This target site is awkward because opposite charges sit almost side by side. On the ABC-type polar-amino-acid transporter, one helix offers Glu138, Thr141 and Lys142. A neighbouring stretch runs from Asp200 through Arg203 and Glu204 into a small glycine turn, with a polar N-terminal strand close by. A side chain that pleases one residue can easily offend the next. The binder is a nanobody, numbered here sequentially along the chain. Everything below, structures and outcomes alike, comes from a prediction model rather than the bench, and real binding may differ.

Target: MADNTQSQAAQVTDDNEVVVSIRDLHKTYDGETVILKGIDLDVHRGEVVVVLGPSGSGKSTMLRCVNLLETPTSGQIVFEGQDITAKGVDINAVRQKLGMVFQQFNLFPHLSVKKNVMIAQEKVLKRSPEEAERIAVEELTKVGLAERIDFMPSQLSGGQQQRVAIARALAMNPHVMLFDEATSALDPELVRDVLGVMRDLAREGMTMIVVTHEMGFARDVADRVVFMDGGVIVEQGTPEEVFDHPKSERTKEFLGNIKDV
Starting nanobody: QVQLVETGGGLVQPGGSLKLSCAASGSVINRYTMGWYRQAPGKQRELVATMFIGGATLSEDSVKGRFTISRDNAKNTVYLQMNSLKPEDTAVYYCNADRRYRGYLDYWGQGTQVTVSS

Here is the predicted structure of the unmutated complex.
Amino acid sequence: MADNTQSQAAQVTDDNEVVVSIRDLHKTYDGETVILKGIDLDVHRGEVVVVLGPSGSGKSTMLRCVNLLETPTSGQIVFEGQDITAKGVDINAVRQKLGMVFQQFNLFPHLSVKKNVMIAQEKVLKRSPEEAERIAVEELTKVGLAERIDFMPSQLSGGQQQRVAIARALAMNPHVMLFDEATSALDPELVRDVLGVMRDLAREGMTMIVVTHEMGFARDVADRVVFMDGGVIVEQGTPEEVFDHPKSERTKEFLGNIKDV
Amino acid sequence: QVQLVETGGGLVQPGGSLKLSCAASGSVINRYTMGWYRQAPGKQRELVATMFIGGATLSEDSVKGRFTISRDNAKNTVYLQMNSLKPEDTAVYYCNADRRYRGYLDYWGQGTQVTVSS
Repeated sequence: MADNTQSQAAQVTDDNEVVVSIRDLHKTYDGETVILKGIDLDVHRGEVVVVLGPSGSGKSTMLRCVNLLETPTSGQIVFEGQDITAKGVDINAVRQKLGMVFQQFNLFPHLSVKKNVMIAQEKVLKRSPEEAERIAVEELTKVGLAERIDFMPSQLSGGQQQRVAIARALAMNPHVMLFDEATSALDPELVRDVLGVMRDLAREGMTMIVVTHEMGFARDVADRVVFMDGGVIVEQGTPEEVFDHPKSERTKEFLGNIKDV
Repeated sequence: QVQLVETGGGLVQPGGSLKLSCAASGSVINRYTMGWYRQAPGKQRELVATMFIGGATLSEDSVKGRFTISRDNAKNTVYLQMNSLKPEDTAVYYCNADRRYRGYLDYWGQGTQVTVSS
């Protein structure tokens, strides 16, 4: 008889683990332009958090602070138990575990689709070319681009380029995926496939922080929706609580100014 | 929570075909990356084929063109169609359901024996 306790043991995960902890996070540019005014936020392993808010609310700045692309003015960010805002942190080691996808695709135009997904595996993770290629093919197949692995980025639509960027991030085996307006520059007909990949990641248990305006995506997969305005978190809750029963007038105004998908 | 049961193994002559089934219960399989693995005597378990959540598939080089993974969501079952079988395909075949990004949150069946011999 097969050992069925293996299946039950595989269900035991650290679901209560706080993977990203943000405390009293502030960001001011040049000592004058205040963007973040004290953010407190916990993200748990396997949690999908969607961050909404008007332009200028600070949502992208907050996400970039988590990835250490922006240096907080003050406050603390703890990632997997390590204070990544402390002095002496190996930023490159932290970023290996944080996959980030930007509005801009940032593909190397001189490298094929496959090579774009391989290069950091070889240079950073020191994988052999054979291993890096196998993983690149796997990740590109997963995002629906198996037939395009030898293409150059210029031969791809924006939606396809963004799916390559997702595959590139996934190839590094990240513990958290950060999406910063990943579909905002895409023509509407290209958005569905990118959101489809993001939905698949969420369903596979990826820890995700998603800055987006795609309300349908948030309703479909978010465990929690966070509404930001004026550099603060105004309210948060399940998609139902925030979208259907908003408590703050600022949230109601924001939702009233946009059509839900 | 997911329980997996493989069937369809057996003895087959070289060049023959088999279709393995992996029936799942306790959860729907379209929320998992599904895989077929095999383990020959004295060897490590190795991946054979993968079905990603979105429906894309990937077969490993050693079986590419000969083995095809598929699924039937209505029956909550994953299949491995094995054609042009060779003696080196002899192994116990295991089904796996993996929520890839949750670490250690995967499930295995007990396996089914496939023997390819003259």

In the starting model, the binder's third loop does most of the polar work. Arg99 hydrogen-bonds to the backbone of target Arg203, Arg100 forms a salt bridge with Glu138, and Tyr101 hydrogen-bonds to Lys142. The second loop adds Phe52, Ile53, Ala56 and Leu58, which are mostly greasy. Each variant is compared with the reference, meaning the best design so far.

### Variant 1: Asp106Phe and Tyr107Ile

Scoring Asp106Phe with Tyr107Ile suggests unchanged binding to the target. Both positions are at the far end of the binder's third loop. Asp106 only grazes target Gln6 and Tyr107 has no lasting contact; the replacements find none either. Arg100 now also rests against target Glu204, with no predicted benefit. Probably there was little here to lose. The reference stays as it was.

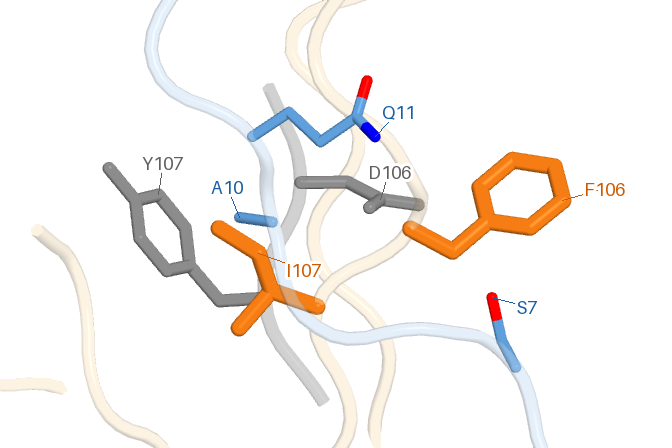
Asp106Phe and Tyr107Ile near target Ser7, Ala10 and Gln11, with old side chains in gray, new ones in orange and the target's residues in blue. Here and below, any dashes link polar atoms that lie close in one sampled model; the description keeps to bonds found in a majority of the models.

### Variant 2: Arg100Leu

Curator note: with Arg100Leu in place, the binder plausibly binds the target worse. In the reference, Arg100 in the third loop pairs with target Glu138, despite sitting near the like-charged Lys142. Leucine cannot form a salt bridge, and the model no longer places the residue with confidence. The likely reason is the lost positive charge facing an acidic residue. The substitution is dropped.

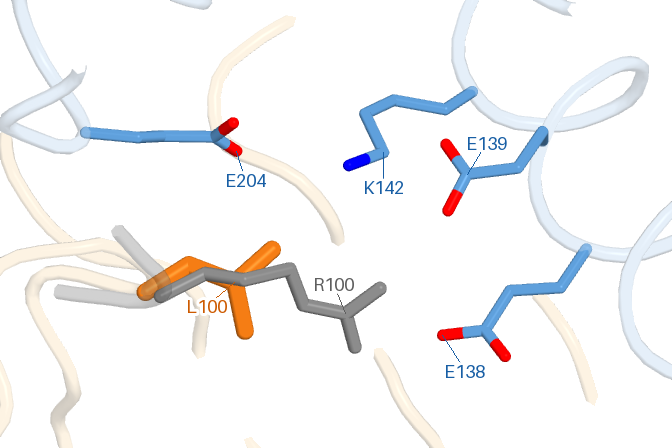
Arg100Leu with target Glu138, Glu139, Lys142 and Glu204.

### Variant 3: Tyr107Leu

Versus the reference, Tyr107Leu is predicted to bind equally well. Neither the tyrosine nor the leucine makes a steady contact with the target, so swapping an aromatic ring for a smaller greasy side chain presumably costs nothing. Arg100 again leans on target Glu204, and again the prediction doesn't move. The reference is unchanged.

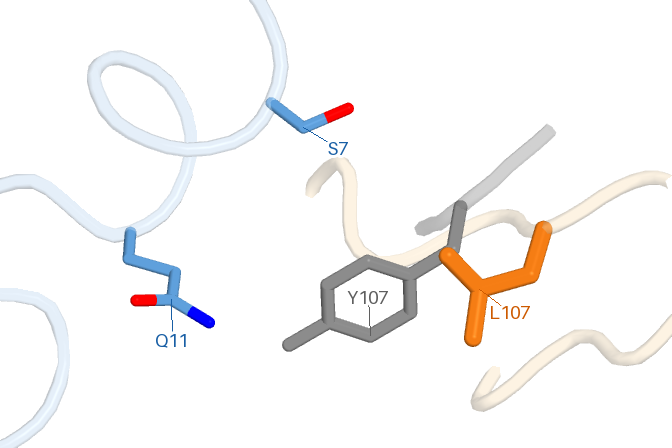
Tyr107Leu with target Ser7 and Gln11.

### Variant 4: Gly54Asp and Tyr107Phe

If the binder is given Gly54Asp and Tyr107Phe, it will likely bind the target much worse. Gly54, in the second loop, brushes target Asp200; Tyr107 has no steady contact. Neither new residue is placed reliably. An aspartate beside Asp200 would bring two negative charges together, which may be the trouble, but the pair was tried together and the blame can't be divided. Neither substitution is kept.

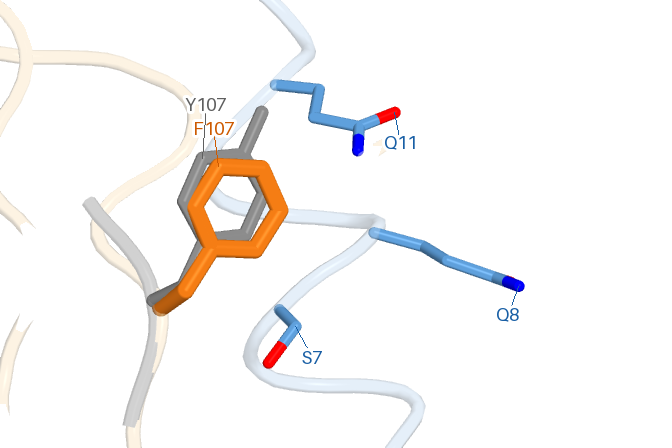
Tyr107Phe, laid onto the earlier design's pose, with target Ser7, Gln8 and Gln11.

### Variant 5: Leu58Ile

Scoring Leu58Ile suggests poorer binding to the target. Leu58 lies at the end of the second loop and packs against target Glu138. Isoleucine is just as greasy and has the same atoms, only branched differently, yet the model loses confidence in its position. Shape, rather than greasiness, is the likelier cause. Leucine stays in the reference.

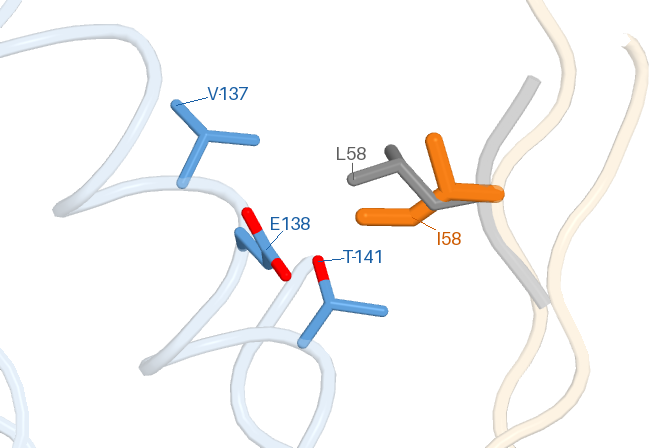
Leu58Ile with target Val137, Glu138 and Thr141.

### Variant 6: Thr57His

Curator note: with Thr57His in place, the binder plausibly binds the target the same. Thr57 is in the second loop, at the margin of the interface, where it just reaches target Thr141. Histidine is bigger and aromatic but touches that residue no more firmly. A position with so little contact probably has little say. The reference keeps threonine.

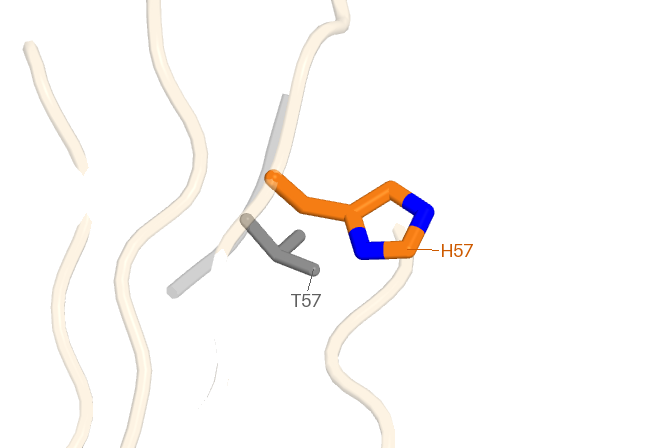
Thr57His, with no target residue close enough to be drawn.

### Variant 7: Tyr101Phe

Versus the reference, Tyr101Phe is predicted to bind far worse. Tyr101 is the hub of the third loop: it hydrogen-bonds to target Lys142, packs against Leu201, Glu204, Gly205 and Met206, and shares a backbone-to-backbone hydrogen bond with Glu204. Phenylalanine keeps the ring and loses only the hydroxyl, but the model can no longer place it. The missing polar group is the natural suspect. Tyrosine stays.

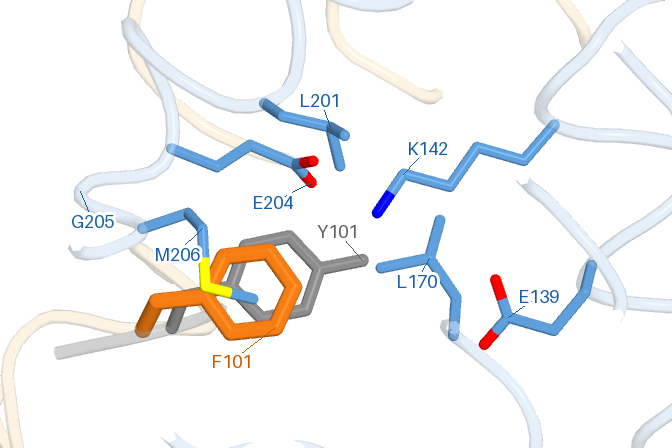
Tyr101Phe with target Glu139, Lys142, Leu170, Leu201, Glu204, Gly205 and Met206.

### Variant 8: Ile53Arg and Tyr104Phe

If the binder is given Ile53Arg and Tyr104Phe, it will likely bind the target much worse. Ile53, in the second loop, packs on target Asp200, Arg203 and Glu204, while Tyr104, in the third, makes only light contact with Ala9, Ala10 and Gln11. Neither replacement gets a dependable position. Arginine might have paired with the acids, but it is bulky and meets a like charge in Arg203, a possible reason for the drop. The two changes can't be separated, and both are discarded.

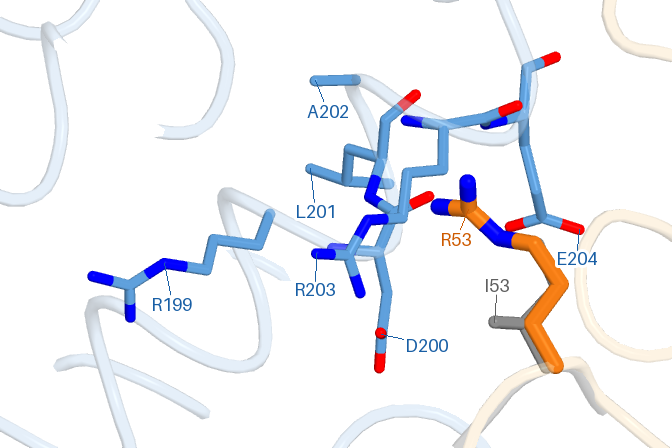
Ile53Arg, laid onto the earlier design's pose, with target Arg199, Asp200, Leu201, Ala202, Arg203 and Glu204.

### Variant 9: Gly54Val and Tyr101Trp

Scoring Gly54Val with Tyr101Trp suggests much poorer binding to the target. Gly54 only skims target Asp200, whereas Tyr101 holds the Lys142 hydrogen bond and the packing around it. Both new residues are left without a trustworthy position. Tryptophan is aromatic but larger, and it lacks tyrosine's hydroxyl, which may well matter; valine's added bulk could contribute too. The reference is retained.

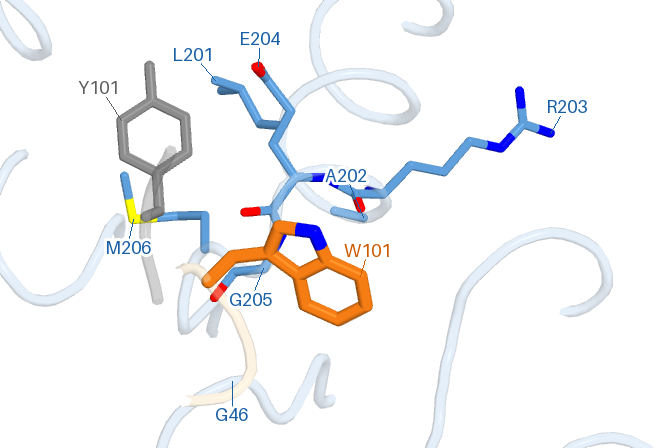
Tyr101Trp, laid onto the earlier design's pose, with target Gly46, Leu201, Ala202, Arg203, Glu204, Gly205 and Met206.

### Variant 10: Asp106Asn

Curator note: with Asp106Asn in place, the binder plausibly binds the target better. The old aspartate grazes target Gln6; the asparagine lightly touches Ser7 and Gln8 instead. Arg100 also gains contact with Glu204, but that appeared in variants with no predicted gain, so it explains little. Perhaps a side chain that is neutral yet still polar suits these uncharged polar neighbours, though contacts this light leave room for doubt. Asp106Asn is carried forward in the new reference.

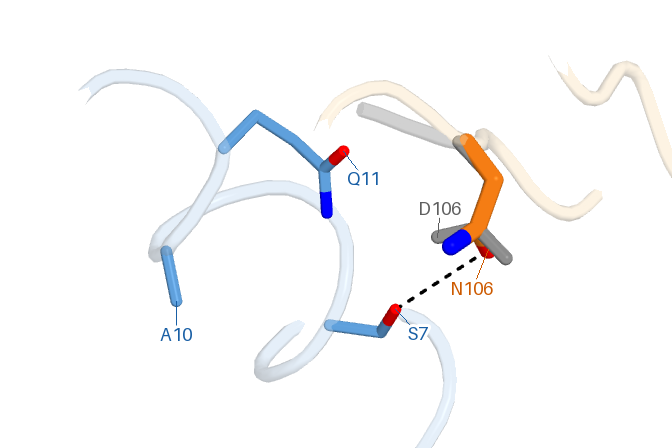
Asp106Asn with target Ser7, Ala10 and Gln11.

### Variant 11: Leu58Ala and Arg100Ile

Versus the reference, Leu58Ala with Arg100Ile is predicted to bind far worse. Leu58 packs on target Glu138, and Arg100 forms a salt bridge with that same residue. Alanine is much smaller and isoleucine carries no charge; neither settles into a confident position. Losing greasy bulk and positive charge together plausibly hurts, but their shares are unknown. The reference still carries only Asp106Asn.

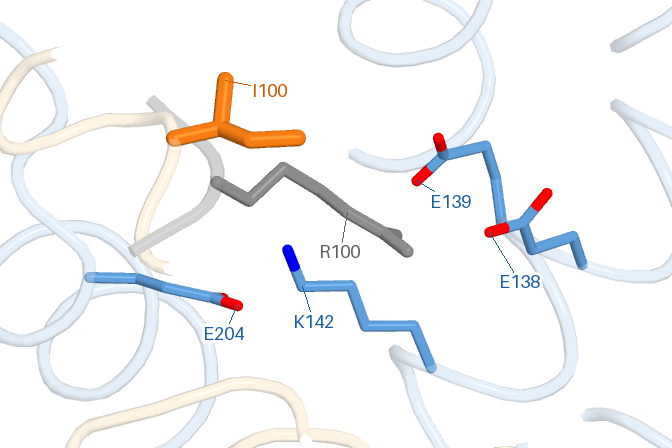
Arg100Ile, laid onto the earlier design's pose, with target Glu138, Glu139, Lys142 and Glu204.

### Variant 12: Ile53Val and Ala56Gly

If the binder is given Ile53Val and Ala56Gly, it will likely bind the target better. Both residues are in the second loop. Val53 still packs on target Asp200 and Glu204 but gives up Arg203, and Gly56 has only a faint touch on Thr141 where alanine packed. Leu58 now packs on Thr141 as well. Trimming two side chains may let the loop sit more comfortably, but the contacts don't settle it, nor show which change helps. Both join Asp106Asn in the new reference.

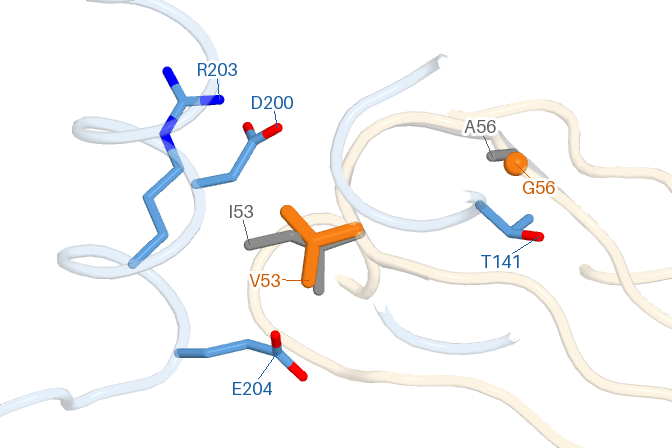
Ile53Val and Ala56Gly with target Thr141, Asp200, Arg203 and Glu204.

### Variant 13: Arg99Asn

Scoring Arg99Asn suggests poorer binding to the target. In the third loop, Arg99 hydrogen-bonds to the backbone of target Arg203 and packs on Glu204. Asparagine, shorter and uncharged, merely grazes Glu204. The whole pose shifts: Arg102 gains a hydrogen bond to the backbone of Gly46, but the backbone hydrogen bonds from Thr33 and Tyr101 to Glu204 disappear. Asparagine is probably too short to do arginine's job. The reference keeps Arg99.

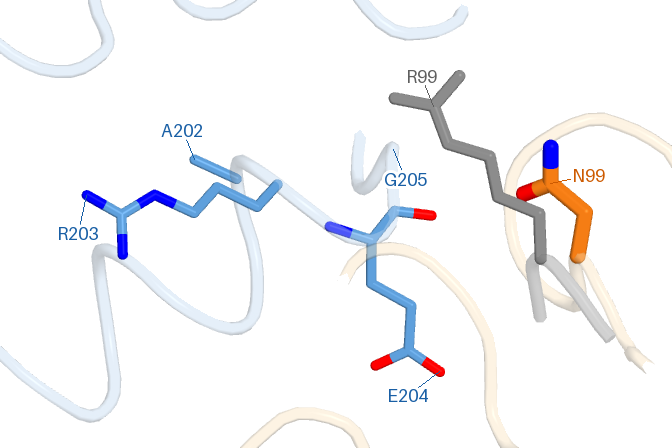
Arg99Asn with target Ala202, Arg203, Glu204 and Gly205.

### Variant 14: Arg99Lys and Tyr104Glu

Curator note: with Arg99Lys and Tyr104Glu in place, the binder plausibly binds the target worse. Lys99 preserves both the hydrogen bond to the backbone of target Arg203 and the packing on Glu204. Glu104 swaps light contacts with Ala10 and Gln11 for a hydrogen bond to Thr13, but sits near the like-charged Asp15. Elsewhere, the binder's Arg31 ends up close to target Arg203. These repulsions may outweigh the new bond, though the pair can't be untangled. The reference stands.

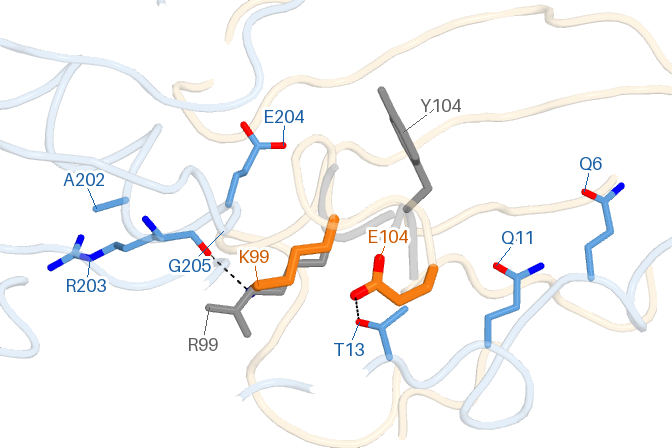
Arg99Lys and Tyr104Glu with target Gln6, Gln11, Thr13, Ala202, Arg203, Glu204 and Gly205.

### Where the design ends up

The best design carries Asp106Asn, Ile53Val and Ala56Gly, and is predicted to bind far better than the start. The model is only moderately confident in its interface.

Final nanobody: QVQLVETGGGLVQPGGSLKLSCAASGSVINRYTMGWYRQAPGKQRELVATMFVGGGTLSEDSVKGRFTISRDNAKNTVYLQMNSLKPEDTAVYYCNADRRYRGYLNYWGQGTQVTVSS

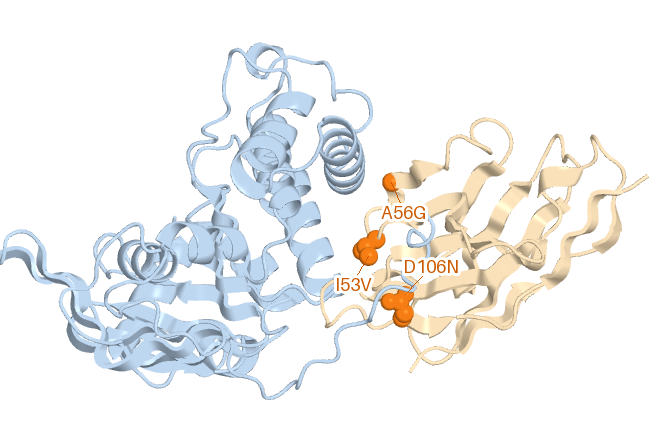
The whole final complex, with the target in pale blue, the binder in pale orange and the side chains that differ from the start as orange spheres.

### What this target wants from a binder

The predictions favor a polar, positively charged third loop over a compact, greasy second one. Keep tyrosine at 101: it combines an aromatic ring with a hydroxyl near target Lys142, and neither phenylalanine nor tryptophan held up, though tryptophan came with a second change. Keep arginine at 100 to answer Glu138, since neither greasy replacement was favored. At 99, a long, positively charged side chain looks right; asparagine falls short, while lysine keeps the contacts but was tested only alongside Tyr104Glu.

In the second loop, leucine suits 58 better than isoleucine, and alanine also fared badly in a pair. A small greasy residue at 53 is compatible with improvement, especially with glycine at 56, but those two were never separated. Asparagine is favored at 106, for reasons the light contacts only hint at. Positions 57 and 107 look tolerant, with the caveat that Tyr107Phe was seen only in a failing pair.

Be wary of adding charge at 53, 54 or 104, where like-charged target residues are near; each of those trials included another change, so this is a caution rather than a rule.